The target is a cupin from Chloropicon: MPPLEKQTFGQGDVKDFPKAQVVTNIHSNFRISKLTVQPGWKWSECIKPLAGTDSCQVAHCGVVTEGSMCVKMEDGTEQTFNAGDSFYIPPGHDGWVVGDTPMVGYEFATRSENVWNTDKKE

The starting binder is a 124-residue nanobody: QVQLVESGGGLVQAGGSLRLSCAASERLSSYWDMGWFRQAPGKEREFVAAIDYDGRIIDYADSVKGRFTISRDNNKNTISLQMNSLKPEDTAVYYCAAAFYSINTGDEENYVHWGQGTQVTVSS

Structure prediction before any mutation:
């Protein structure tokens, strides 16, 4: 069992993208990234030239705390996520900030499979 | 398109070591994470290890922690997997893979470039 842990996002690992910043805090059994995404950001315009894929192939799960993001899947399904919403976004999408307010959100990942699964034996 | 080619597989006795390498056909930008996956006969492919561009975010599956070490040489466009204290259950085809930057290293759905694999066989 990991100890009590705290890390401030101001000291996290920073990755800069066009019109966006991702800061990642690394914990013993999980990671959490703070995403700050500016108005005018759209994956197909800002990130696609870097990724080289037709759509975002990264799955995301997390929460939005400020602003709004619209996501459109390759099958045409569309959803807008507002402050207070949690999300799971599968591979194969485009996304963009809605309105004039930056979107701030937090994404989560485990360092090992099944950290949150009660079936895992420790 | 980026092509990934694994090498270094082979037959080794339990307790032994192997070093796998993966070469990318072109330089990947600092936005790309790299990883190793493996598939044993009759089993689903599973995550082994991942490393970001700067070597700051490194992840291992619990089953290999302390025995395997992932490393990355961006000047040579390669990643490596040093595998020590090998066990028969480590027998599998090992795949190199790449994903555009993601916090989630263990989800193979995020990986869009894959090698053809290299066989590792650990005899008892």
């Amino acid at each position: 069992m990991p100890p009590l842990e705290k890390q401030t996002f101001g000291q996290g690992d920073v990755k800069d993208f066009p019109k966006a910043q991702v800061v990642t805090n690394i914990h013993s059994n999980f990671r959490i990234s703070k995403l700050t995404v500016q108005p005018g950001w759209k994956w197909s315009e800002c990130i696609k030239p870097l990724a080289g894929t037709d759509s975002c192939q990264v799955a995301h799960c997390g929460v939005v705390t400020e602003g709004s993001m619209c996501v459109k899947m390759e099958d045409g399904t569309e959803q807008t996520f507002n402050a207070g919403d949690s999300f799971y976004i599968p591979p194969g999408h485009d996304g963009w900030v809605v309105g004039d307010t930056p979107m701030v959100g937090y994404e989560f990942a485990t360092r090992s499979e099944n950290v949150w699964n009660t079936d895992k034996k420790e | 398109q980026v092509q990934l080619v694994e090498s270094g597989g082979g037959l080794v006795q339990a307790g032994g070591s192997l070093r796998l390498s993966c070469a990318a056909s072109e330089r990947l930008s600092s936005y790309w994470d790299m990883g190793w996956f493996r598939q044993a006969p009759g089993k689903e492919r599973e995550f082994v290890a991942a490393i970001d561009y700067d070597g700051r975010i490194i992840d291992y599956a619990d089953s290999v922690k302390g025995r395997f070490t992932i490393s990355r040489d961006n000047n040579k466009n390669t990643i490596s997997l040093q595998m020590n204290s090998l066990k028969p259950e480590d027998t599998a085809v090992y795949y190199c893979a790449a994903a555009f930057y993601s916090i989630n290293t263990g989800d193979e759905e995020n990986y869009v470039h894959w090698g053809q694999g290299t066989q590792v066989t650990v005899s008892s």

The site is mostly strand, bordered by loops and a helical patch at target I47, L50 and A51. The binder's CDR1 lies against that patch and target K15 and F17, CDR2 faces target D13, R31 and R111, and CDR3 spans the helical patch, the strands and the loop residue V58.

All structures and outcomes here are computed, and none has been checked by experiment. Numbering is sequential along each chain rather than by an antibody scheme. Each step edits the reference, meaning the best binder so far.

## Step 1: Y101R

Predicted binding after Y101R deteriorates sharply. In CDR3, Y101 rests against target K15, F17 and V22 and hydrogen-bonds to T24. The variant has no reliable pose, but arginine plausibly suits this spot poorly, replacing an aromatic ring with a positive charge beside a lysine.

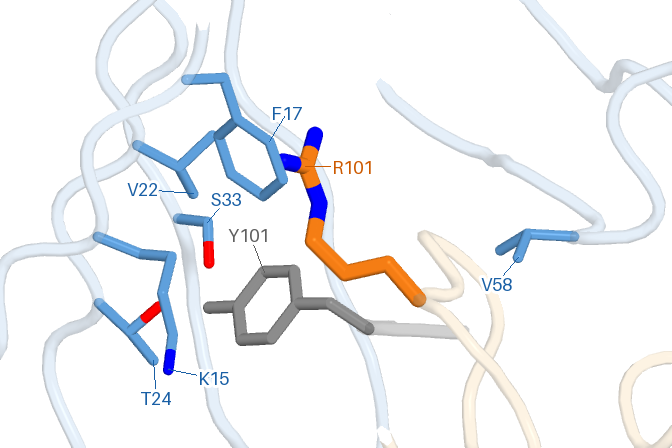
Y101R laid onto the earlier pose near target K15, F17, V22 and T24, with the old side chain gray, the new one orange and target residues blue. In every panel, a dashed line is a polar contact in that particular model; the text follows the consensus of the predictions, so the two can differ.

## Step 2: N110F

Next to the reference, the N110F variant is predicted to bind far worse. N110 in CDR3 touches target V58, and with phenylalanine the complex cannot be placed with confidence. The ring may be too bulky to sit against this target loop.

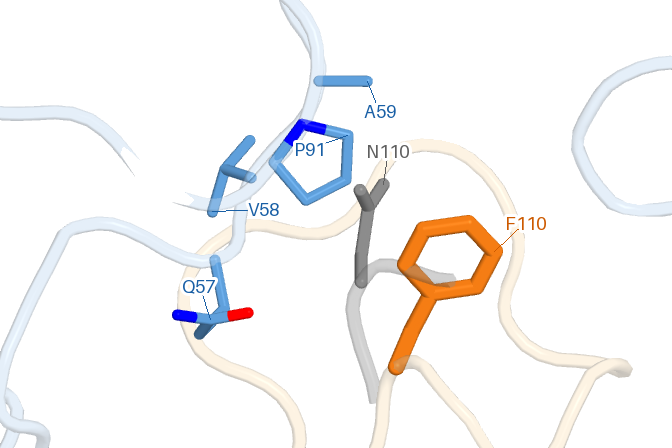
N110F with target Q57, V58, A59 and P91.

## Step 3: S102P+N110Y

The binder bearing S102P+N110Y is expected to stick less well than the reference. Both original CDR3 residues lean on target V58, and the variant's pose is uncertain. Proline restricts the backbone and tyrosine adds bulk, but their effects cannot be separated here.

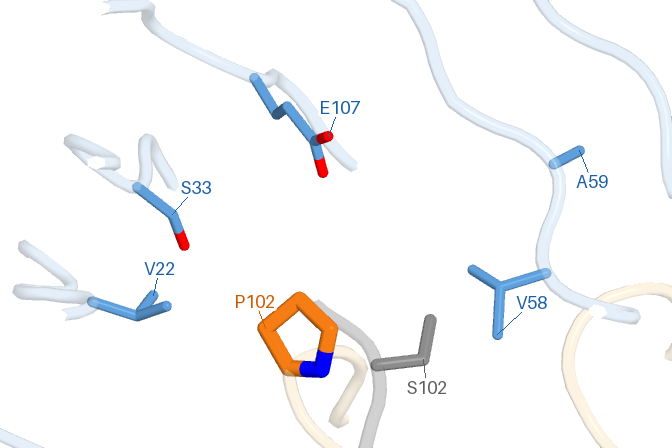
S102P with target V22, S33, V58, A59 and E107.

## Step 4: S102P

For S102P alone, the predicted affinity declines steeply. Again no dependable pose emerges. Proline removes a backbone NH and may bend CDR3 away from the shape that holds serine against target V58. Why the previous pair suffers less is unexplained.

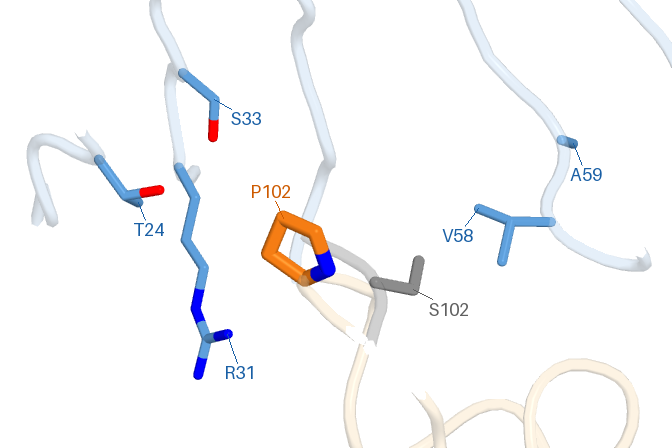
S102P with target T24, R31, S33, V58 and A59.

## Step 5: R56G

The R56G variant shows essentially unchanged predicted binding. CDR2 gives up its salt bridge to target D13, which glycine only grazes. The pose shifts, bringing binder D52, Y53 and D54 against target K15, and these contacts may offset the loss. The reference keeps R56.

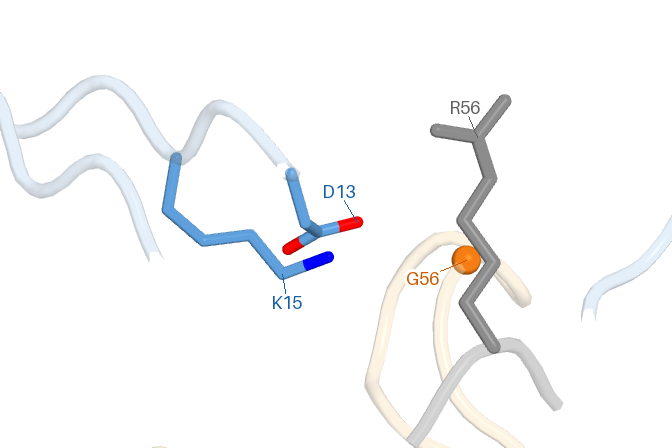
R56G with target D13 and K15.

## Step 6: Y101F+S102L

Modelled binding after Y101F+S102L deteriorates. Phenylalanine lacks the hydroxyl available for bonding to target T24, and leucine enlarges the small residue beside target V58. Either could matter, and the pose is too uncertain to tell which.

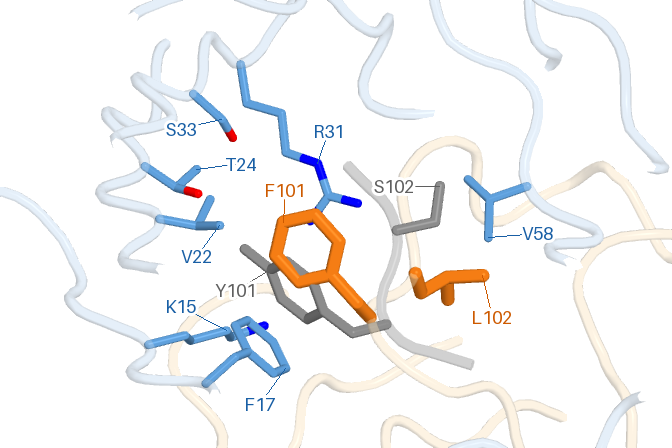
Y101F+S102L with target K15, F17, V22, T24, R31, S33 and V58.

## Step 7: S102F

Compared with the reference, S102F is predicted to bind worse. Serine touches target V58, whereas phenylalanine finds no lasting partner, and neighboring binder Y101 loses its contacts with target K15 and T24. Together with the proline and leucine variants, this suggests that position 102 suits a small, unconstrained residue.

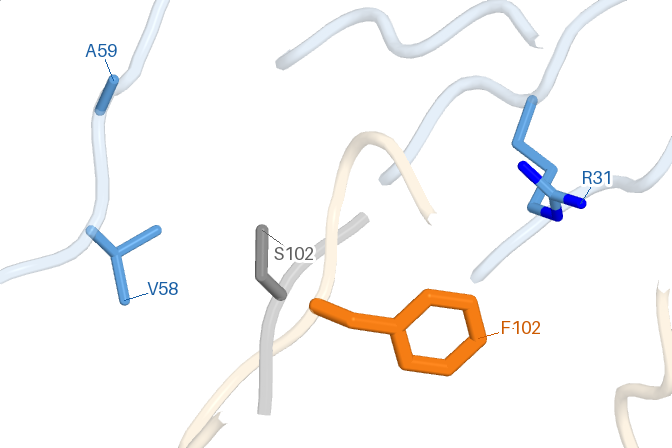
S102F with target R31, V58 and A59.

## Step 8: D54V+I103P

The binder bearing D54V+I103P is expected to stick far less well, and its placement is unresolved. D54 in CDR2 has no regular partner, but I103 in CDR3 nestles among target R31, I32, S33, F108 and A109, with a backbone hydrogen bond to R31. Proline could disturb both packing and bond, although neither edit is tested alone.

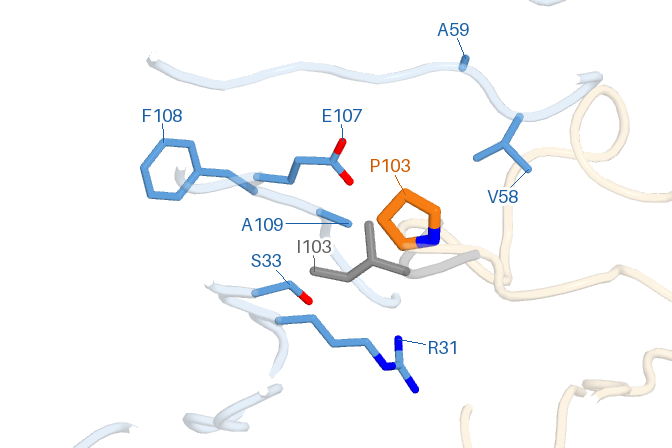
I103P with target R31, S33, V58, A59, E107, F108 and A109.

## Step 9: N104G

For N104G, the predicted affinity improves. This CDR3 position only brushes target A109, before and after. The changes lie elsewhere: binder D52 and D54 form salt bridges with target K15 and Y53 settles against it, while two CDR1 hydrogen bonds disappear. Glycine may let the loop relax beside I103. N104G is carried into the reference.

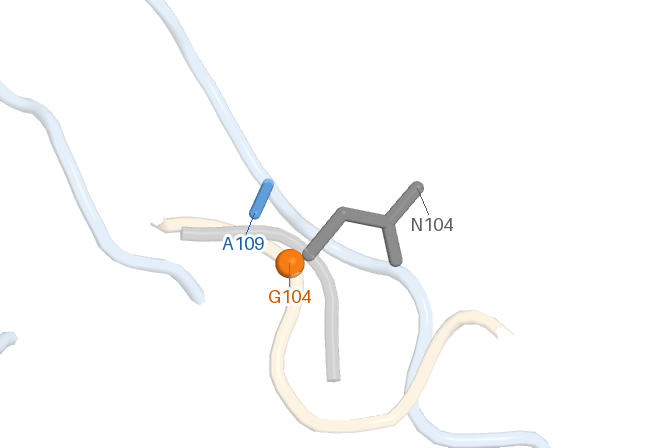
N104G with target A109.

## Step 10: D52L

The D52L variant shows much poorer predicted binding, with no trustworthy pose. In the reference, D52 of CDR2 lies near the like-charged target D13 but pairs with K15. Leucine removes the repulsion and the salt bridge together, and a greasy side chain probably fits badly between these charges.

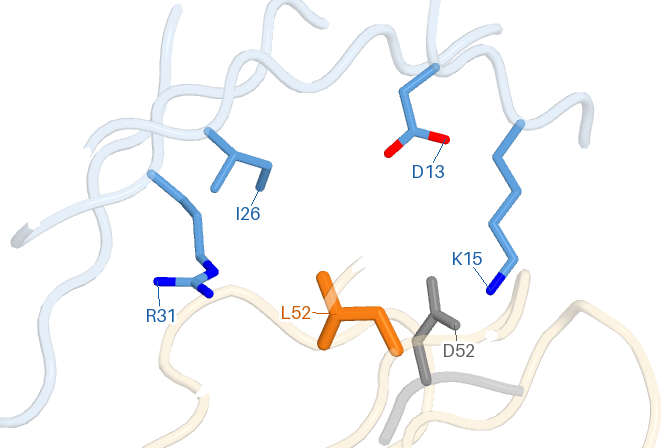
D52L with target D13, K15, I26 and R31.

## Step 11: I58H+D107G

Computed binding after I58H+D107G deteriorates. The backbone hydrogen bond from CDR2 position 58 moves from target R31 to R111, while CDR3 position 107 has no stable contact in either form. The pose shifts and binder D52, Y53 and D54 all let go of target K15, which may account for the decline without identifying the edit responsible.

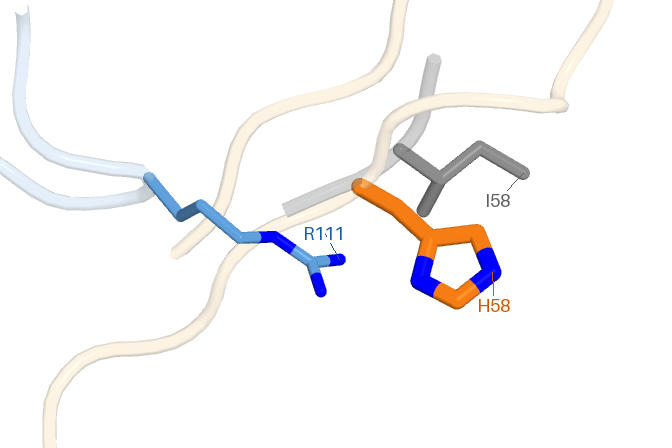
I58H with target R111.

## Step 12: G106M

Next to the reference, the G106M variant is predicted to bind better. Glycine in CDR3 makes no steady contact, whereas methionine lies against target R111, probably because a flexible nonpolar chain suits arginine's long stem. The binder's I58 backbone also bonds to R111, and framework D62 reaches target S112. G106M joins N104G in the reference.

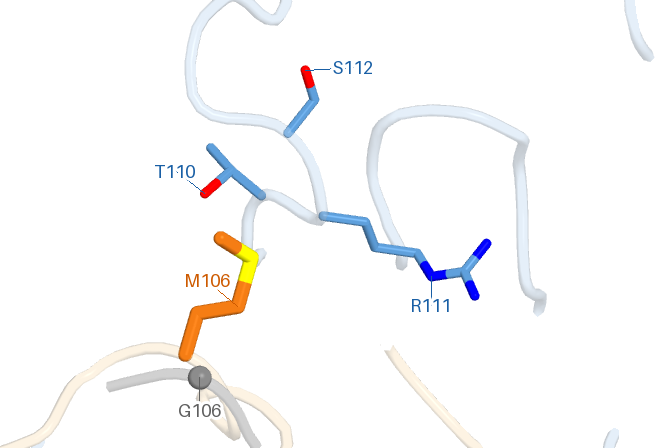
G106M with target T110, R111 and S112.

## Step 13: I57F

The binder bearing I57F is expected to stick far less well than the reference. In CDR2, isoleucine covers target D13, T24 and I26; phenylalanine keeps the last two and exchanges D13 for R31. Binder R56 loses a hydrogen bond to the target V14 backbone, and D62 its packing on target S112. These modest changes do not readily explain so large a drop.

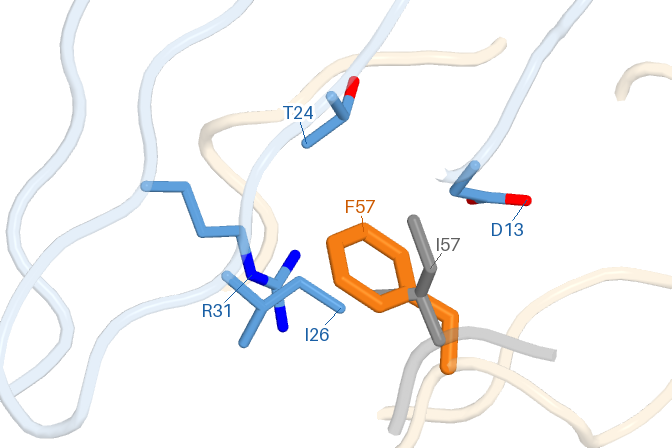
I57F with target D13, T24, I26 and R31.

## Step 14: D52S

For D52S, the predicted affinity declines. Serine has no consistent target contact, and the salt bridges from binder D52 and D54 to target K15 both vanish, although CDR1 gains contacts there. Serine costs less than leucine, perhaps because a small polar group is easier to accommodate among charges.

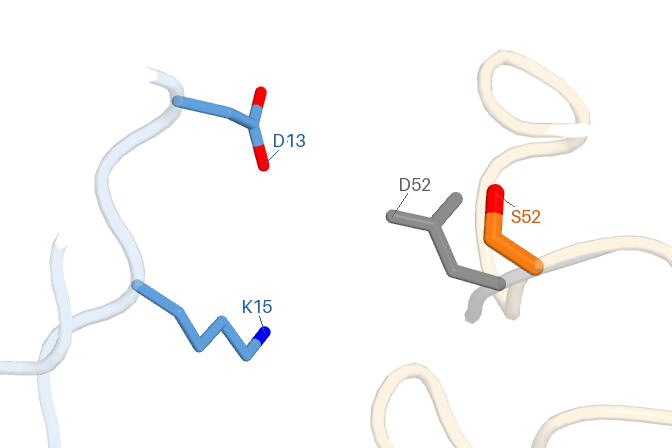
D52S with target D13 and K15.

## Step 15: I58V

The I58V variant shows about the same predicted binding. Binder position 58 hydrogen-bonds to target R111 through its backbone, which valine does equally well with one carbon fewer. The reference retains isoleucine.

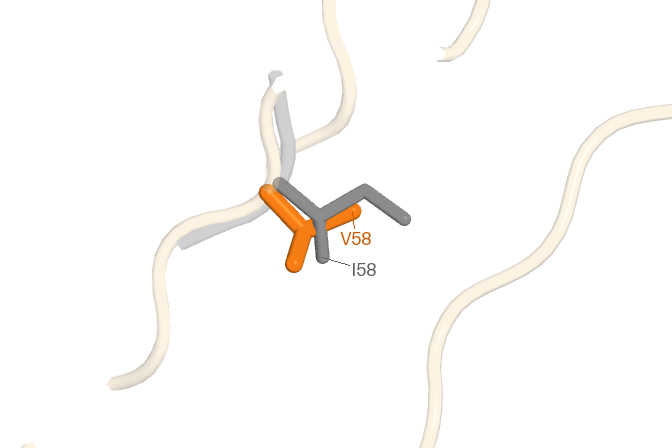
I58V, with no target residue close enough to be drawn.

## Step 16: I57F+M106F

Modelled binding after I57F+M106F deteriorates sharply. The pose shifts: binder F57 leaves target D13 and T24 for N29, F30 and R31, still touching I26, and F106 trades target R111 for R31 and T110. Binder W32 loses target A51, and D52 its bridge to K15. Since I57F alone also causes a large drop, the part played by M106F is unclear.

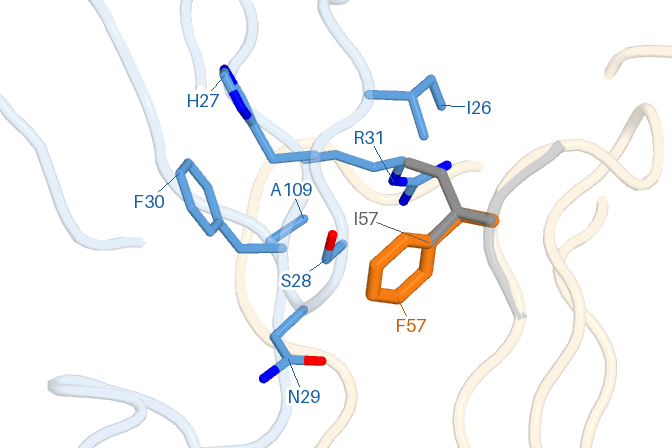
I57F, with the old binder laid onto the new pose, near target I26, N29, F30 and R31.

## Step 17: I58L+T105S

Against the reference, I58L+T105S is predicted to bind far worse. Binder L58 packs against target R31 and moves its backbone bond there from R111, while CDR3 position 105 only skims R31 as either threonine or serine. Binder D52 and Y53 lose target K15. Leucine's different branching may reposition CDR2, but the two edits are not separated.

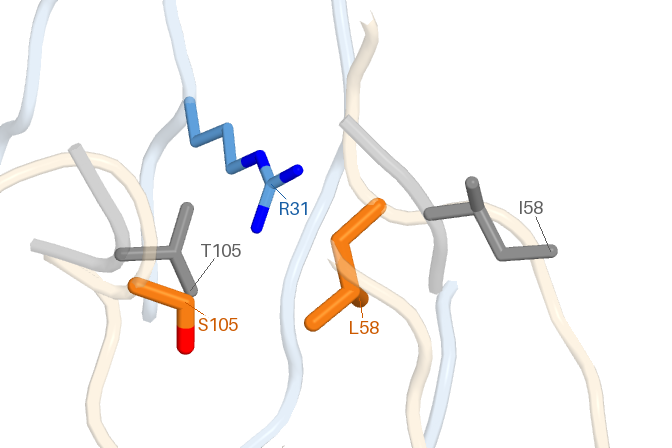
I58L+T105S with target R31.

## Step 18: I57F+E109I

The binder bearing I57F+E109I is expected to stick better than the reference. In CDR3, E109 hardly reaches target Q57, whereas isoleucine packs against P91, a natural nonpolar partner. Binder F57 now covers target D13, T24, I26 and R31 together. CDR1 regains hydrogen bonds to target K15 and D16, while binder D52 loses its salt bridge.

I57F alone does poorly on the same reference, so E109I makes the difference, perhaps by steadying a pose in which the ring fits. E109I alone is untested, leaving open whether F57 helps. Both edits are kept.

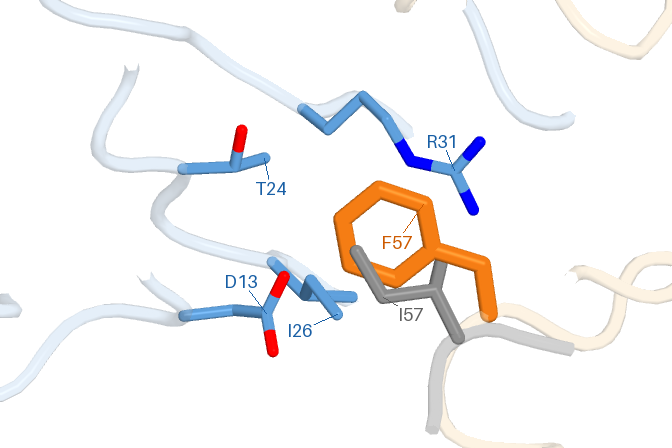
I57F with target D13, T24, I26 and R31.

## The resulting binder

The best design carries I57F+N104G+G106M+E109I: QVQLVESGGGLVQAGGSLRLSCAASERLSSYWDMGWFRQAPGKEREFVAAIDYDGRFIDYADSVKGRFTISRDNNKNTISLQMNSLKPEDTAVYYCAAAFYSIGTMDEINYVHWGQGTQVTVSS

Its interface is modelled with confidence, and its predicted binding is far better than that of the starting nanobody.

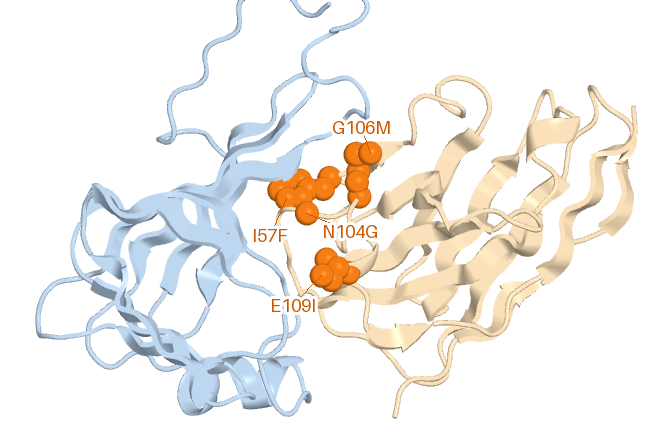
The whole final complex, with the target pale blue, the binder pale orange and the side chains that differ from the start as orange spheres.

## What this target wants

The predictions favor an interface built around nonpolar CDR3 contacts. Binder F100, with Y31 and W32 of CDR1, covers target F17 and the helical patch, and I103 sits on the strands around target R31 and F108, although none of these is varied alone. Position 101 favors tyrosine against target K15 and F17. Beside target V58, the modest polar side chains of S102 and N110 are preferred.

Around this core, the models favor glycine at binder position 104, methionine at 106 against target R111, and isoleucine at 109 against target P91. In CDR2, D59 pairs with target R31 and R111, position 58 accepts isoleucine or valine, and R56 appears replaceable in the starting design. Aspartate at 52 beats both substitutes, even though its salt bridge is absent from the final model.

The predictions argue against arginine at binder position 101, proline or bulk at 102, an aromatic ring at 110, leucine at 52 and probably proline at 103. Phenylalanine at 57 is favored only in the company of E109I.